# Nanobody substitutions against an Alicyclobacillus thioesterase domain-containing protein

The target is a thioesterase domain-containing protein from Alicyclobacillus.

Target sequence: MRFILQPLDQFLGFQYQRLSSARVLILLQLKPIHFNSVGVVHGGIISTMVDVAMSNLVEADENGVQRAVTTDLHTTFVTGATGEMLAAEASIVKQGRRLMYAECEVRNDQDQLVARSVGTFFMKQTE

Starting nanobody, numbered sequentially along the chain: DVQLVESGGGLVQPGGSLRLSCAASESIRNIYLMAWYRQGPGEQRELVAVIRISGRRDYADSVKGRFTISRDNAKNMVYLLMSNLRPEDTAVYYCNRLLGEPWGQGTQVTVSS

Predicted complex (target, then binder):
């Protein structure tokens, strides 16, 4: 199943792995640019990770263009993230014809939970 | 660079079992995710199983329920126990960290009557 092709992911350093038809993993090796002023990973980076992870639950088209768009995203930051790496694991909760409900957990390099997210995605249709 | 040596492959009948081993040249204790991949003739290398530093596992749909991945951090070993083997499991099997390089030589598994 194809991943979405977009420059932001490359710039941030995201690496993708499809774990199953309903599960996607995003890995990020942490670099200084990912950290906020208090020394933990910027919440915006984590929010981008979860959005990318959940968006890739829907296979991209032949040109790497996403077939669903985010309609809402809610992220709970459980603890400040530090260390060498983050992993975002996204799963389909419910796949409808027009809407997909998804969830994502972000964990550090010790597999400890740092954030949880839920999102709703609107399925684009060819008319 | 971590060197990886896969072993335990062979010729087996359909329905048979094999245990593959992967020896790492350096500690895997701090490697977040170790994985087994396979590559059939003329195919791209595909993910088969993953095991995280915590011991949490995931499997490709095609092998779920038949294969079990494990890791022994003290021995720097990763294992793949394969059960109820089918002809379509025929491939060269490789271990690595997720998206890692370099690759080992792999170990050939052939399932045929």
């Amino acid at each position: 199943m194809r991943f979405i092709l977009q420059p932001l992911d490359q710039f941030l350093g995201f690496q993708y792995q499809r774990l199953s038809s309903a599960r996607v993993l995003i890995l990020l090796q942490l670099k200084p640019i990912h950290f906020n002023s208090v020394g933990v990973v910027h919440g915006g980076i984590i929010s981008t990770m979860v959005d990318v992870a959940m968006s890739n639950l829907v296979e991209a088209d032949e040109n790497g263009v996403q077939r669903a768009v985010t309609t809402d995203l809610h992220t709970t930051f459980v603890t400040g993230a530090t260390g060498e790496m983050l992993a975002a694991e996204a799963s389909i909760v419910k796949q409808g014809r027009r809407l997909m409900y998804a969830e994502c957990e972000v964990r550090n390099d010790q597999d400890q939970l740092v954030a949880r997210s839920v999102g709703t995605f609107f399925m684009k249709q060819t008319e | 660079d971590v060197q990886l040596v896969e072993s335990g492959g062979g010729l087996v009948q359909p329905g048979g079992s094999l245990r593959l081993s992967c020896a790492a040249s350096e500690s895997i204790r701090n490697i977040y995710l170790m994985a087994w991949y396979r590559q059939g003739p003329g195919e791209q290398r595909e993910l088969v199983a993953v095991i995280r530093i915590s011991g949490r596992r995931d499997y490709a749909d095609s092998v779920k329920g038949r294969f079990t991945i494990s890791r022994d951090n003290a021995k720097n070993m990763v294992y793949l126990l394969m059960s109820n083997l089918r002809p379509e499991d025929t491939a060269v099997y490789y271990c690595n960290r997720l998206l890692g390089e370099p690759w080992g030589q792999g170990t050939q598994v052939t399932v045929s009557s």

All structures and outcomes described here are computed predictions that no measurement has confirmed.

## I53G

I53G, in the binder's CDR2, gives a much poorer predicted binder than the starting design. Ile53 rests against target Gln110, whereas glycine keeps no lasting contact, and binder Tyr32 loses its hydrogen bond to target Asp111. Glycine's flexibility may unsettle the neighbouring loops.

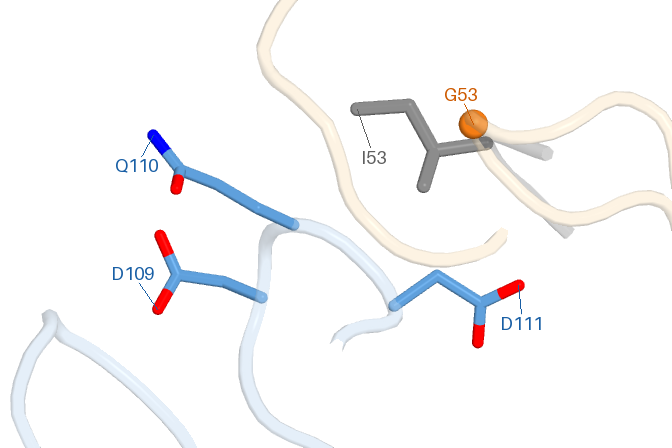
I53G beside target Asp109, Gln110 and Asp111, with the old side chain gray, the new one orange and target residues blue. Dashes in these pictures mark polar contacts in a single prediction; only those that persist from model to model count as bonds in the text.

## Y32V

With Y32V, in CDR1, computed binding goes down. Tyrosine lies against target Leu27, Met85, Ala87, Asp109 and Asp111 and hydrogen-bonds to Asp111. The shorter valine reaches only Met85 and Asp109. Binder Leu33 gains contact with target Leu27 and Met85, apparently without making up the loss.

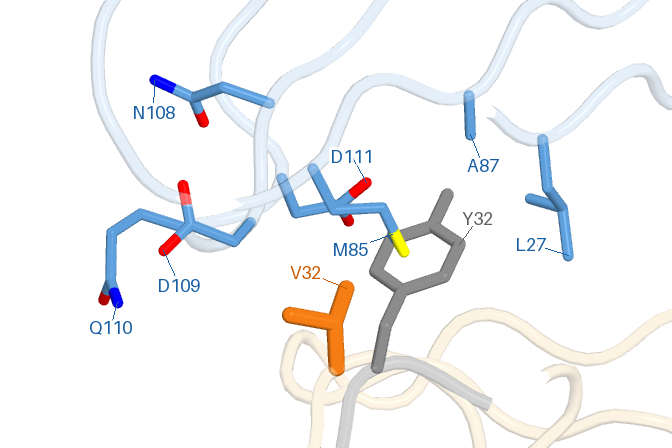
Y32V among target Leu27, Met85, Ala87, Asp109 and Asp111.

## L98F

L98F, in CDR3, leaves predicted affinity about the same and is not retained. Leucine touches target Gln17 and Leu27, while phenylalanine keeps only Gln17, so the larger ring brings no evident benefit.

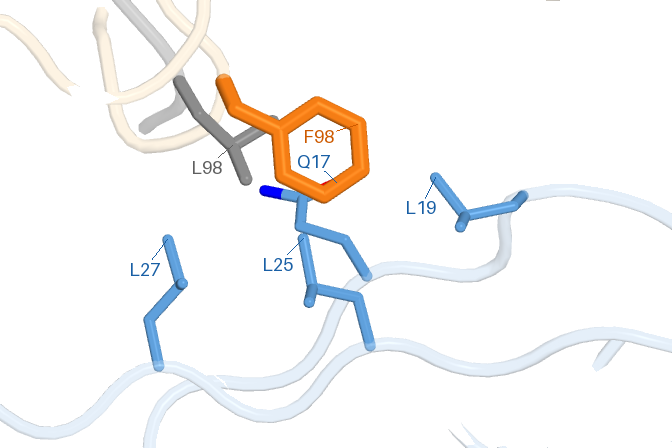
L98F near target Gln17, Leu19, Leu25 and Leu27.

## R52L

R52L, in CDR2, is strongly disfavored by the calculation. Arg52 forms a salt bridge with target Glu89, despite sitting near the positive target Arg23. With leucine, the model finds no reliable binding arrangement, possibly because a hydrocarbon side chain offers Glu89 no polar partner.

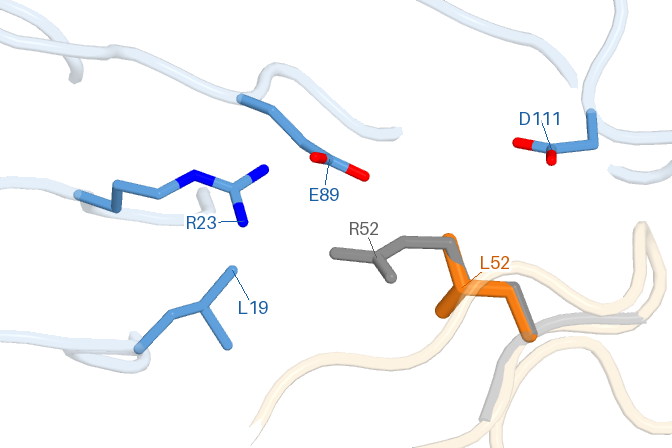
R52L overlaid on the earlier pose, near target Arg23, Glu89 and Asp111.

## R56S

Predicted affinity is far lower with R56S, also in CDR2. Arg56 makes salt bridges to target Glu89 and Asp111, although target Arg23 and Arg107 are close by. The serine variant cannot be placed with confidence; a short, neutral side chain probably cannot span these carboxylates.

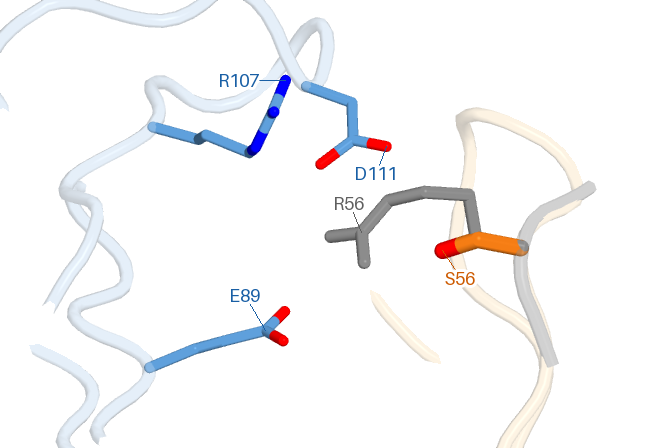
R56S overlaid on the earlier pose, beside target Glu89, Arg107 and Asp111.

## Y32M

Y32M leaves computed binding essentially level, so the starting design stays. Methionine gives up tyrosine's hydrogen bond and lies against target Met85, Asn108 and Asp109. Elsewhere, binder Leu33 meets target Leu27, binder Leu99 meets target Met85, and binder Tyr37 hydrogen-bonds to target Gln17. These gains may offset the loss of the ring.

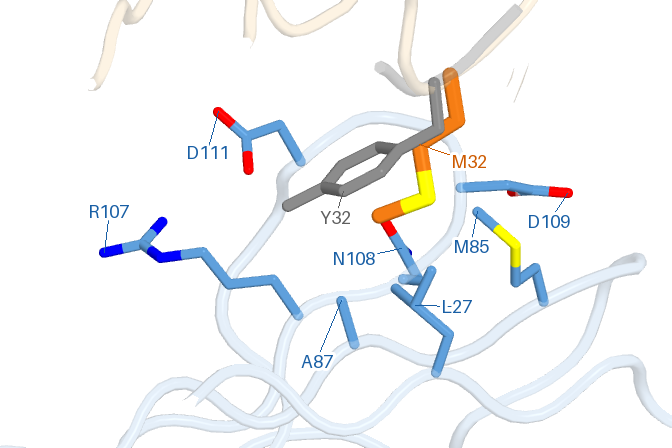
Y32M among target Met85, Asn108, Asp109 and Asp111.

## R52K

R52K is predicted to diminish binding. Lysine preserves the salt bridge to target Glu89, but binder Arg56 loses its own bridge to that residue, and binder Leu47 loses contact with target Gln17. Positive charge alone seems insufficient at position 52.

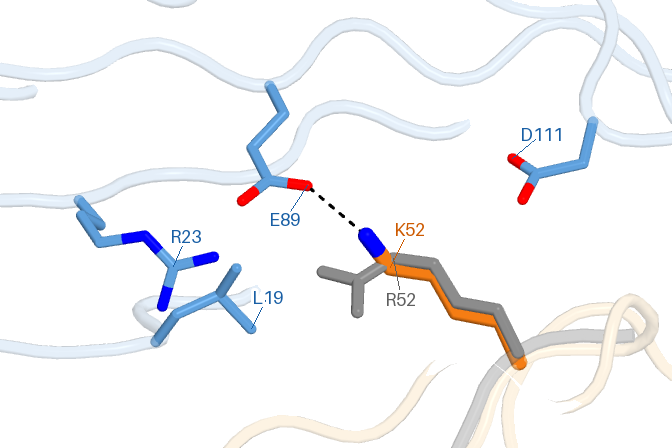
R52K near target Leu19, Arg23, Glu89 and Asp111.

## V50T

V50T, in CDR2, makes little difference to predicted affinity and is set aside. Valine touches target Leu19, while the similarly shaped but more polar threonine has no persistent contact. This hydrophobic contact appears to contribute little.

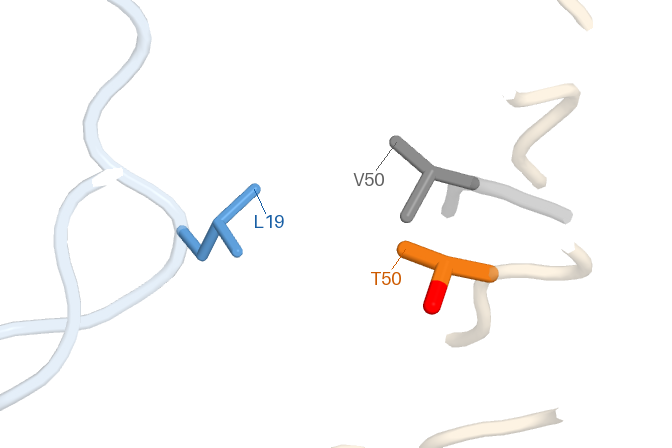
V50T beside target Leu19.

## R56H

Computed binding goes down sharply with R56H. Where arginine pairs with target Glu89 and Asp111, histidine yields no dependable complex. Like serine, it is shorter and largely uncharged, suggesting that this position needs reach, positive charge or both.

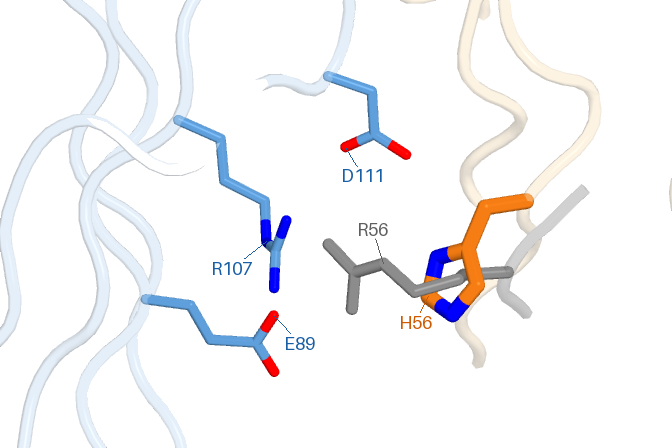
R56H near target Glu89, Arg107 and Asp111.

## L33P

L33P, in CDR1, is a far poorer predicted binder. Leu33 only grazes target Leu25, so lost contact hardly explains why the proline variant has no well-defined placement. Proline restricts the backbone and lacks an amide hydrogen, which may distort the chain beside binder Tyr32.

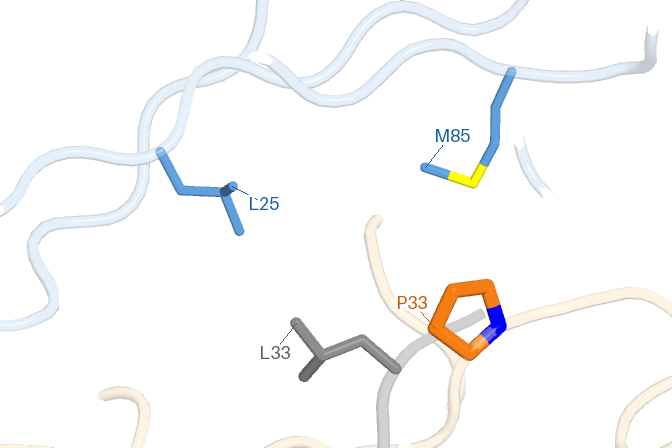
L33P near target Leu25 and Met85.

## R52I

R52I is predicted to diminish binding greatly. Isoleucine cannot reproduce arginine's salt bridge to target Glu89, and the docking becomes uncertain. As with leucine, a purely aliphatic side chain seems ill suited to this charged patch.

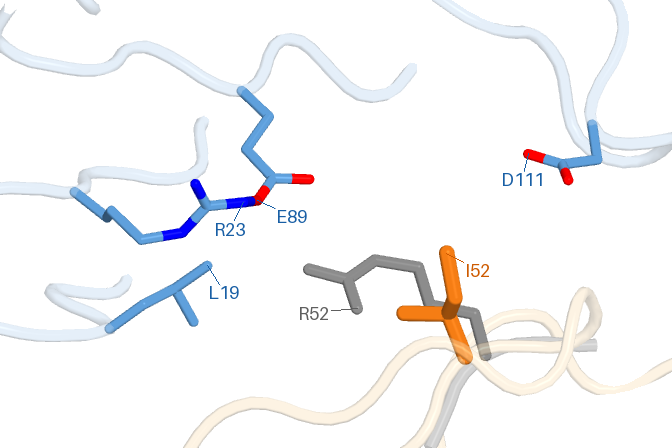
R52I beside target Arg23, Glu89 and Asp111.

## R52Y

R52Y is a better predicted binder and replaces the starting design as the best design so far. In place of arginine's salt bridge, tyrosine hydrogen-bonds to target Glu89 and Arg23 and leans on target Asp111. A neutral hydroxyl can both donate and accept hydrogen bonds, which plausibly suits these adjacent opposite charges without repelling Arg23.

Binder Leu99 also gains a backbone hydrogen bond to target Gln17, while binder Tyr32 and Leu47 lose contact with target Asp109 and Gln17, respectively.

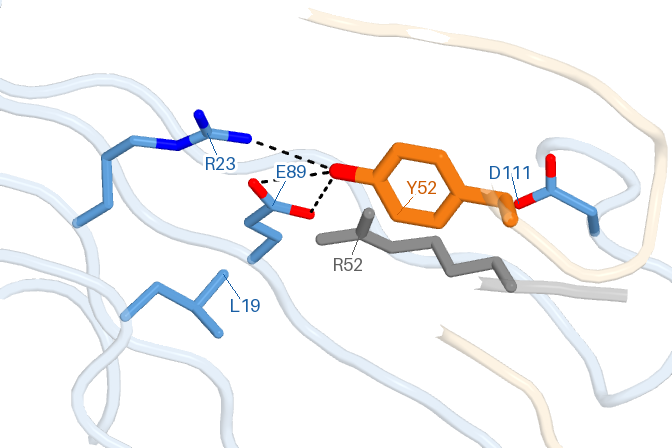
R52Y among target Leu19, Arg23, Glu89 and Asp111.

## S54T

Added to the R52Y design, the CDR2 substitution S54T makes predicted affinity much lower. Ser54 sits against target Asp111 and hydrogen-bonds to it. Threonine retains a hydroxyl, yet no trustworthy complex emerges, perhaps because its extra methyl group crowds a tight site.

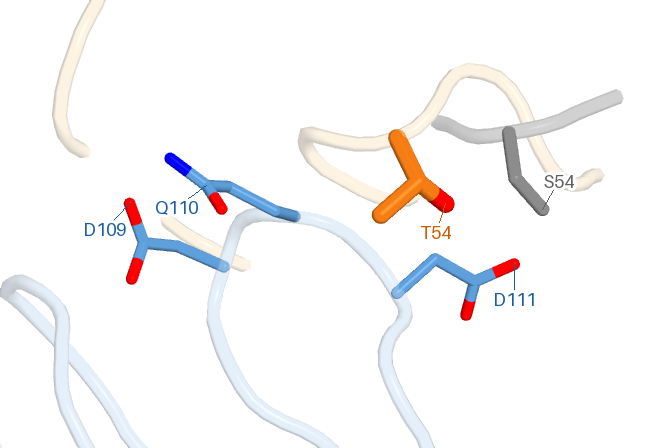
S54T beside target Asp109, Gln110 and Asp111.

## S54H

The calculation strongly disfavors S54H. A bulky imidazole replaces the hydroxyl that bonds to target Asp111, and the binder's position becomes unresolved. Together with threonine, this suggests little room for anything larger than serine.

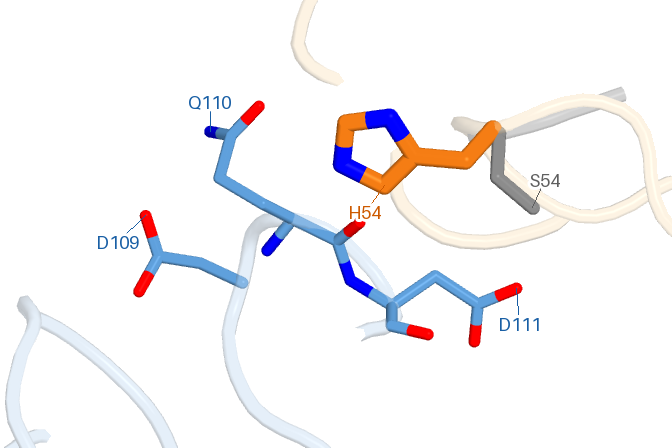
S54H overlaid on the earlier pose, near target Asp109, Gln110 and Asp111.

## Y32L

Y32L sends computed binding far below that of the R52Y design. There, Tyr32 contacts target Met85, Ala87 and Asp111, hydrogen-bonding to the last; leucine gives no convincing arrangement. Branched leucine and valine may fit this surface less readily than flexible methionine, although leucine is tested in a different background.

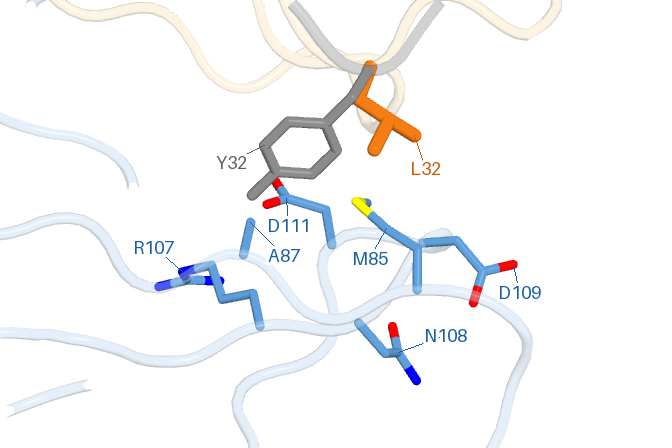
Y32L overlaid on the earlier pose, among target Met85, Ala87 and Asp111.

## I53S

I53S is a much poorer predicted binder. In the best design so far, Ile53 only brushes target Asp109, Gln110 and Asp111, and serine just brushes Asp109. The binder shifts, however, and despite some new contacts its Tyr32 loses the hydrogen bond to target Asp111, and its Tyr52 those to target Arg23 and Glu89. As the glycine variant also suggests, isoleucine's bulk may keep its neighbours aligned.

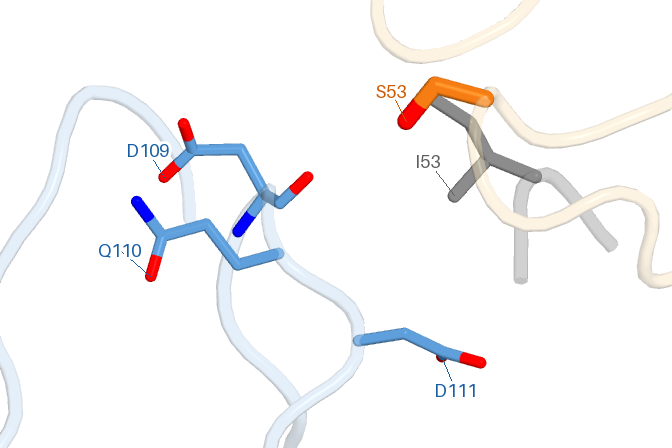
I53S near target Asp109, Gln110 and Asp111.

## D58R

D58R, in CDR2, is predicted to boost binding and is carried forward with R52Y. Asp58 forms a salt bridge with target Arg23. Arginine instead pairs with target Glu89 and lies along target Leu19 and Arg23, despite the latter's like charge.

Binder Arg56 gains a salt bridge to Glu89, and binder Tyr32 and Leu47 recover contact with target Asp109 and Gln17, though binder Tyr52 loses its hydrogen bond to Arg23. Fuller engagement of Glu89 and the added packing probably outweigh the repulsion.

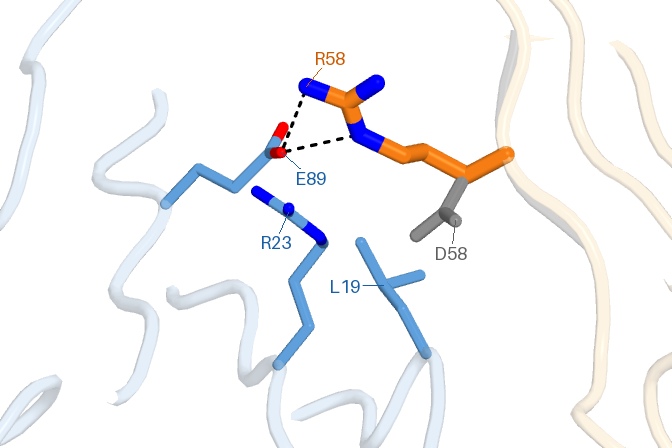
D58R with the old binder overlaid on the new pose, beside target Leu19, Arg23 and Glu89.

## L33I

Predicted affinity is higher when L33I joins R52Y+D58R, and the substitution is kept. Both isomers merely skim target Leu25 and Leu27, so their own contacts do not explain the gain. Binder Tyr32 now touches target Asn108 and hydrogen-bonds to its backbone, and binder Leu98 gains contact with target Leu27. The β-branched isoleucine may help position these residues.

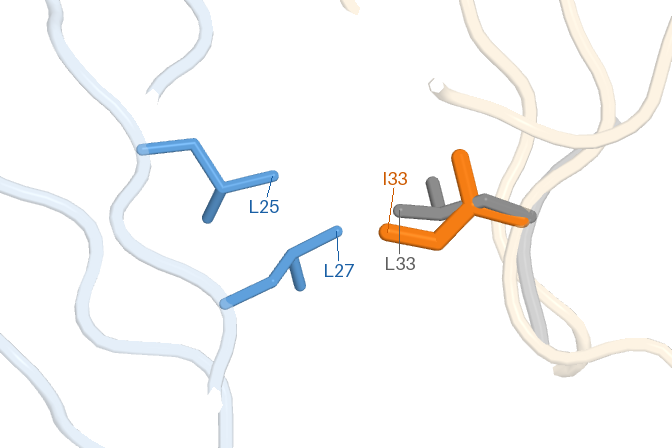
L33I near target Leu25 and Leu27.

## The resulting design: L33I+R52Y+D58R

The best design overall is L33I+R52Y+D58R, a far better predicted binder than the starting nanobody, with a confidently modelled interface.

Final sequence: DVQLVESGGGLVQPGGSLRLSCAASESIRNIYIMAWYRQGPGEQRELVAVIYISGRRRYADSVKGRFTISRDNAKNMVYLLMSNLRPEDTAVYYCNRLLGEPWGQGTQVTVSS

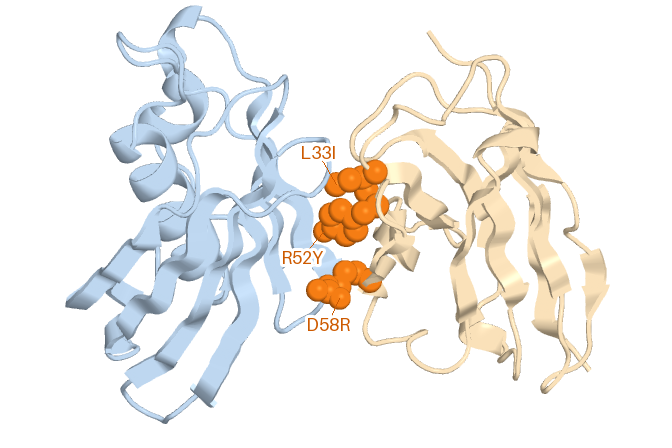
The whole final complex, with the target pale blue, the binder pale orange and the side chains of L33I+R52Y+D58R as orange spheres.

## What this target wants from a binder

The predictions favor a CDR2 organized around target Glu89 and Asp111. Binder position 52 does best with tyrosine's ring and neutral hydroxyl, position 54 with a small hydrogen-bonding serine, and positions 56 and 58 with long, positive arginines. In CDR1, Tyr32 ties in target Asn108 and Asp111, although methionine is tolerated in the starting background. Isoleucines at binder positions 33 and 53 are favored despite little direct contact, probably as supports.

Around this core, binder Leu47, Val50, Leu98 and Leu99 cover target strand residues Gln15, Gln17, Leu19 and Leu27, while binder framework residue Asp61 hydrogen-bonds to target Ser21. The modest changes tried at binder positions 50 and 98 are neutral.

The predictions argue against aliphatic residues or lysine at binder position 52, glycine or serine at 53, added bulk at 54, shorter neutral side chains at 56, valine or leucine at 32, and proline at 33.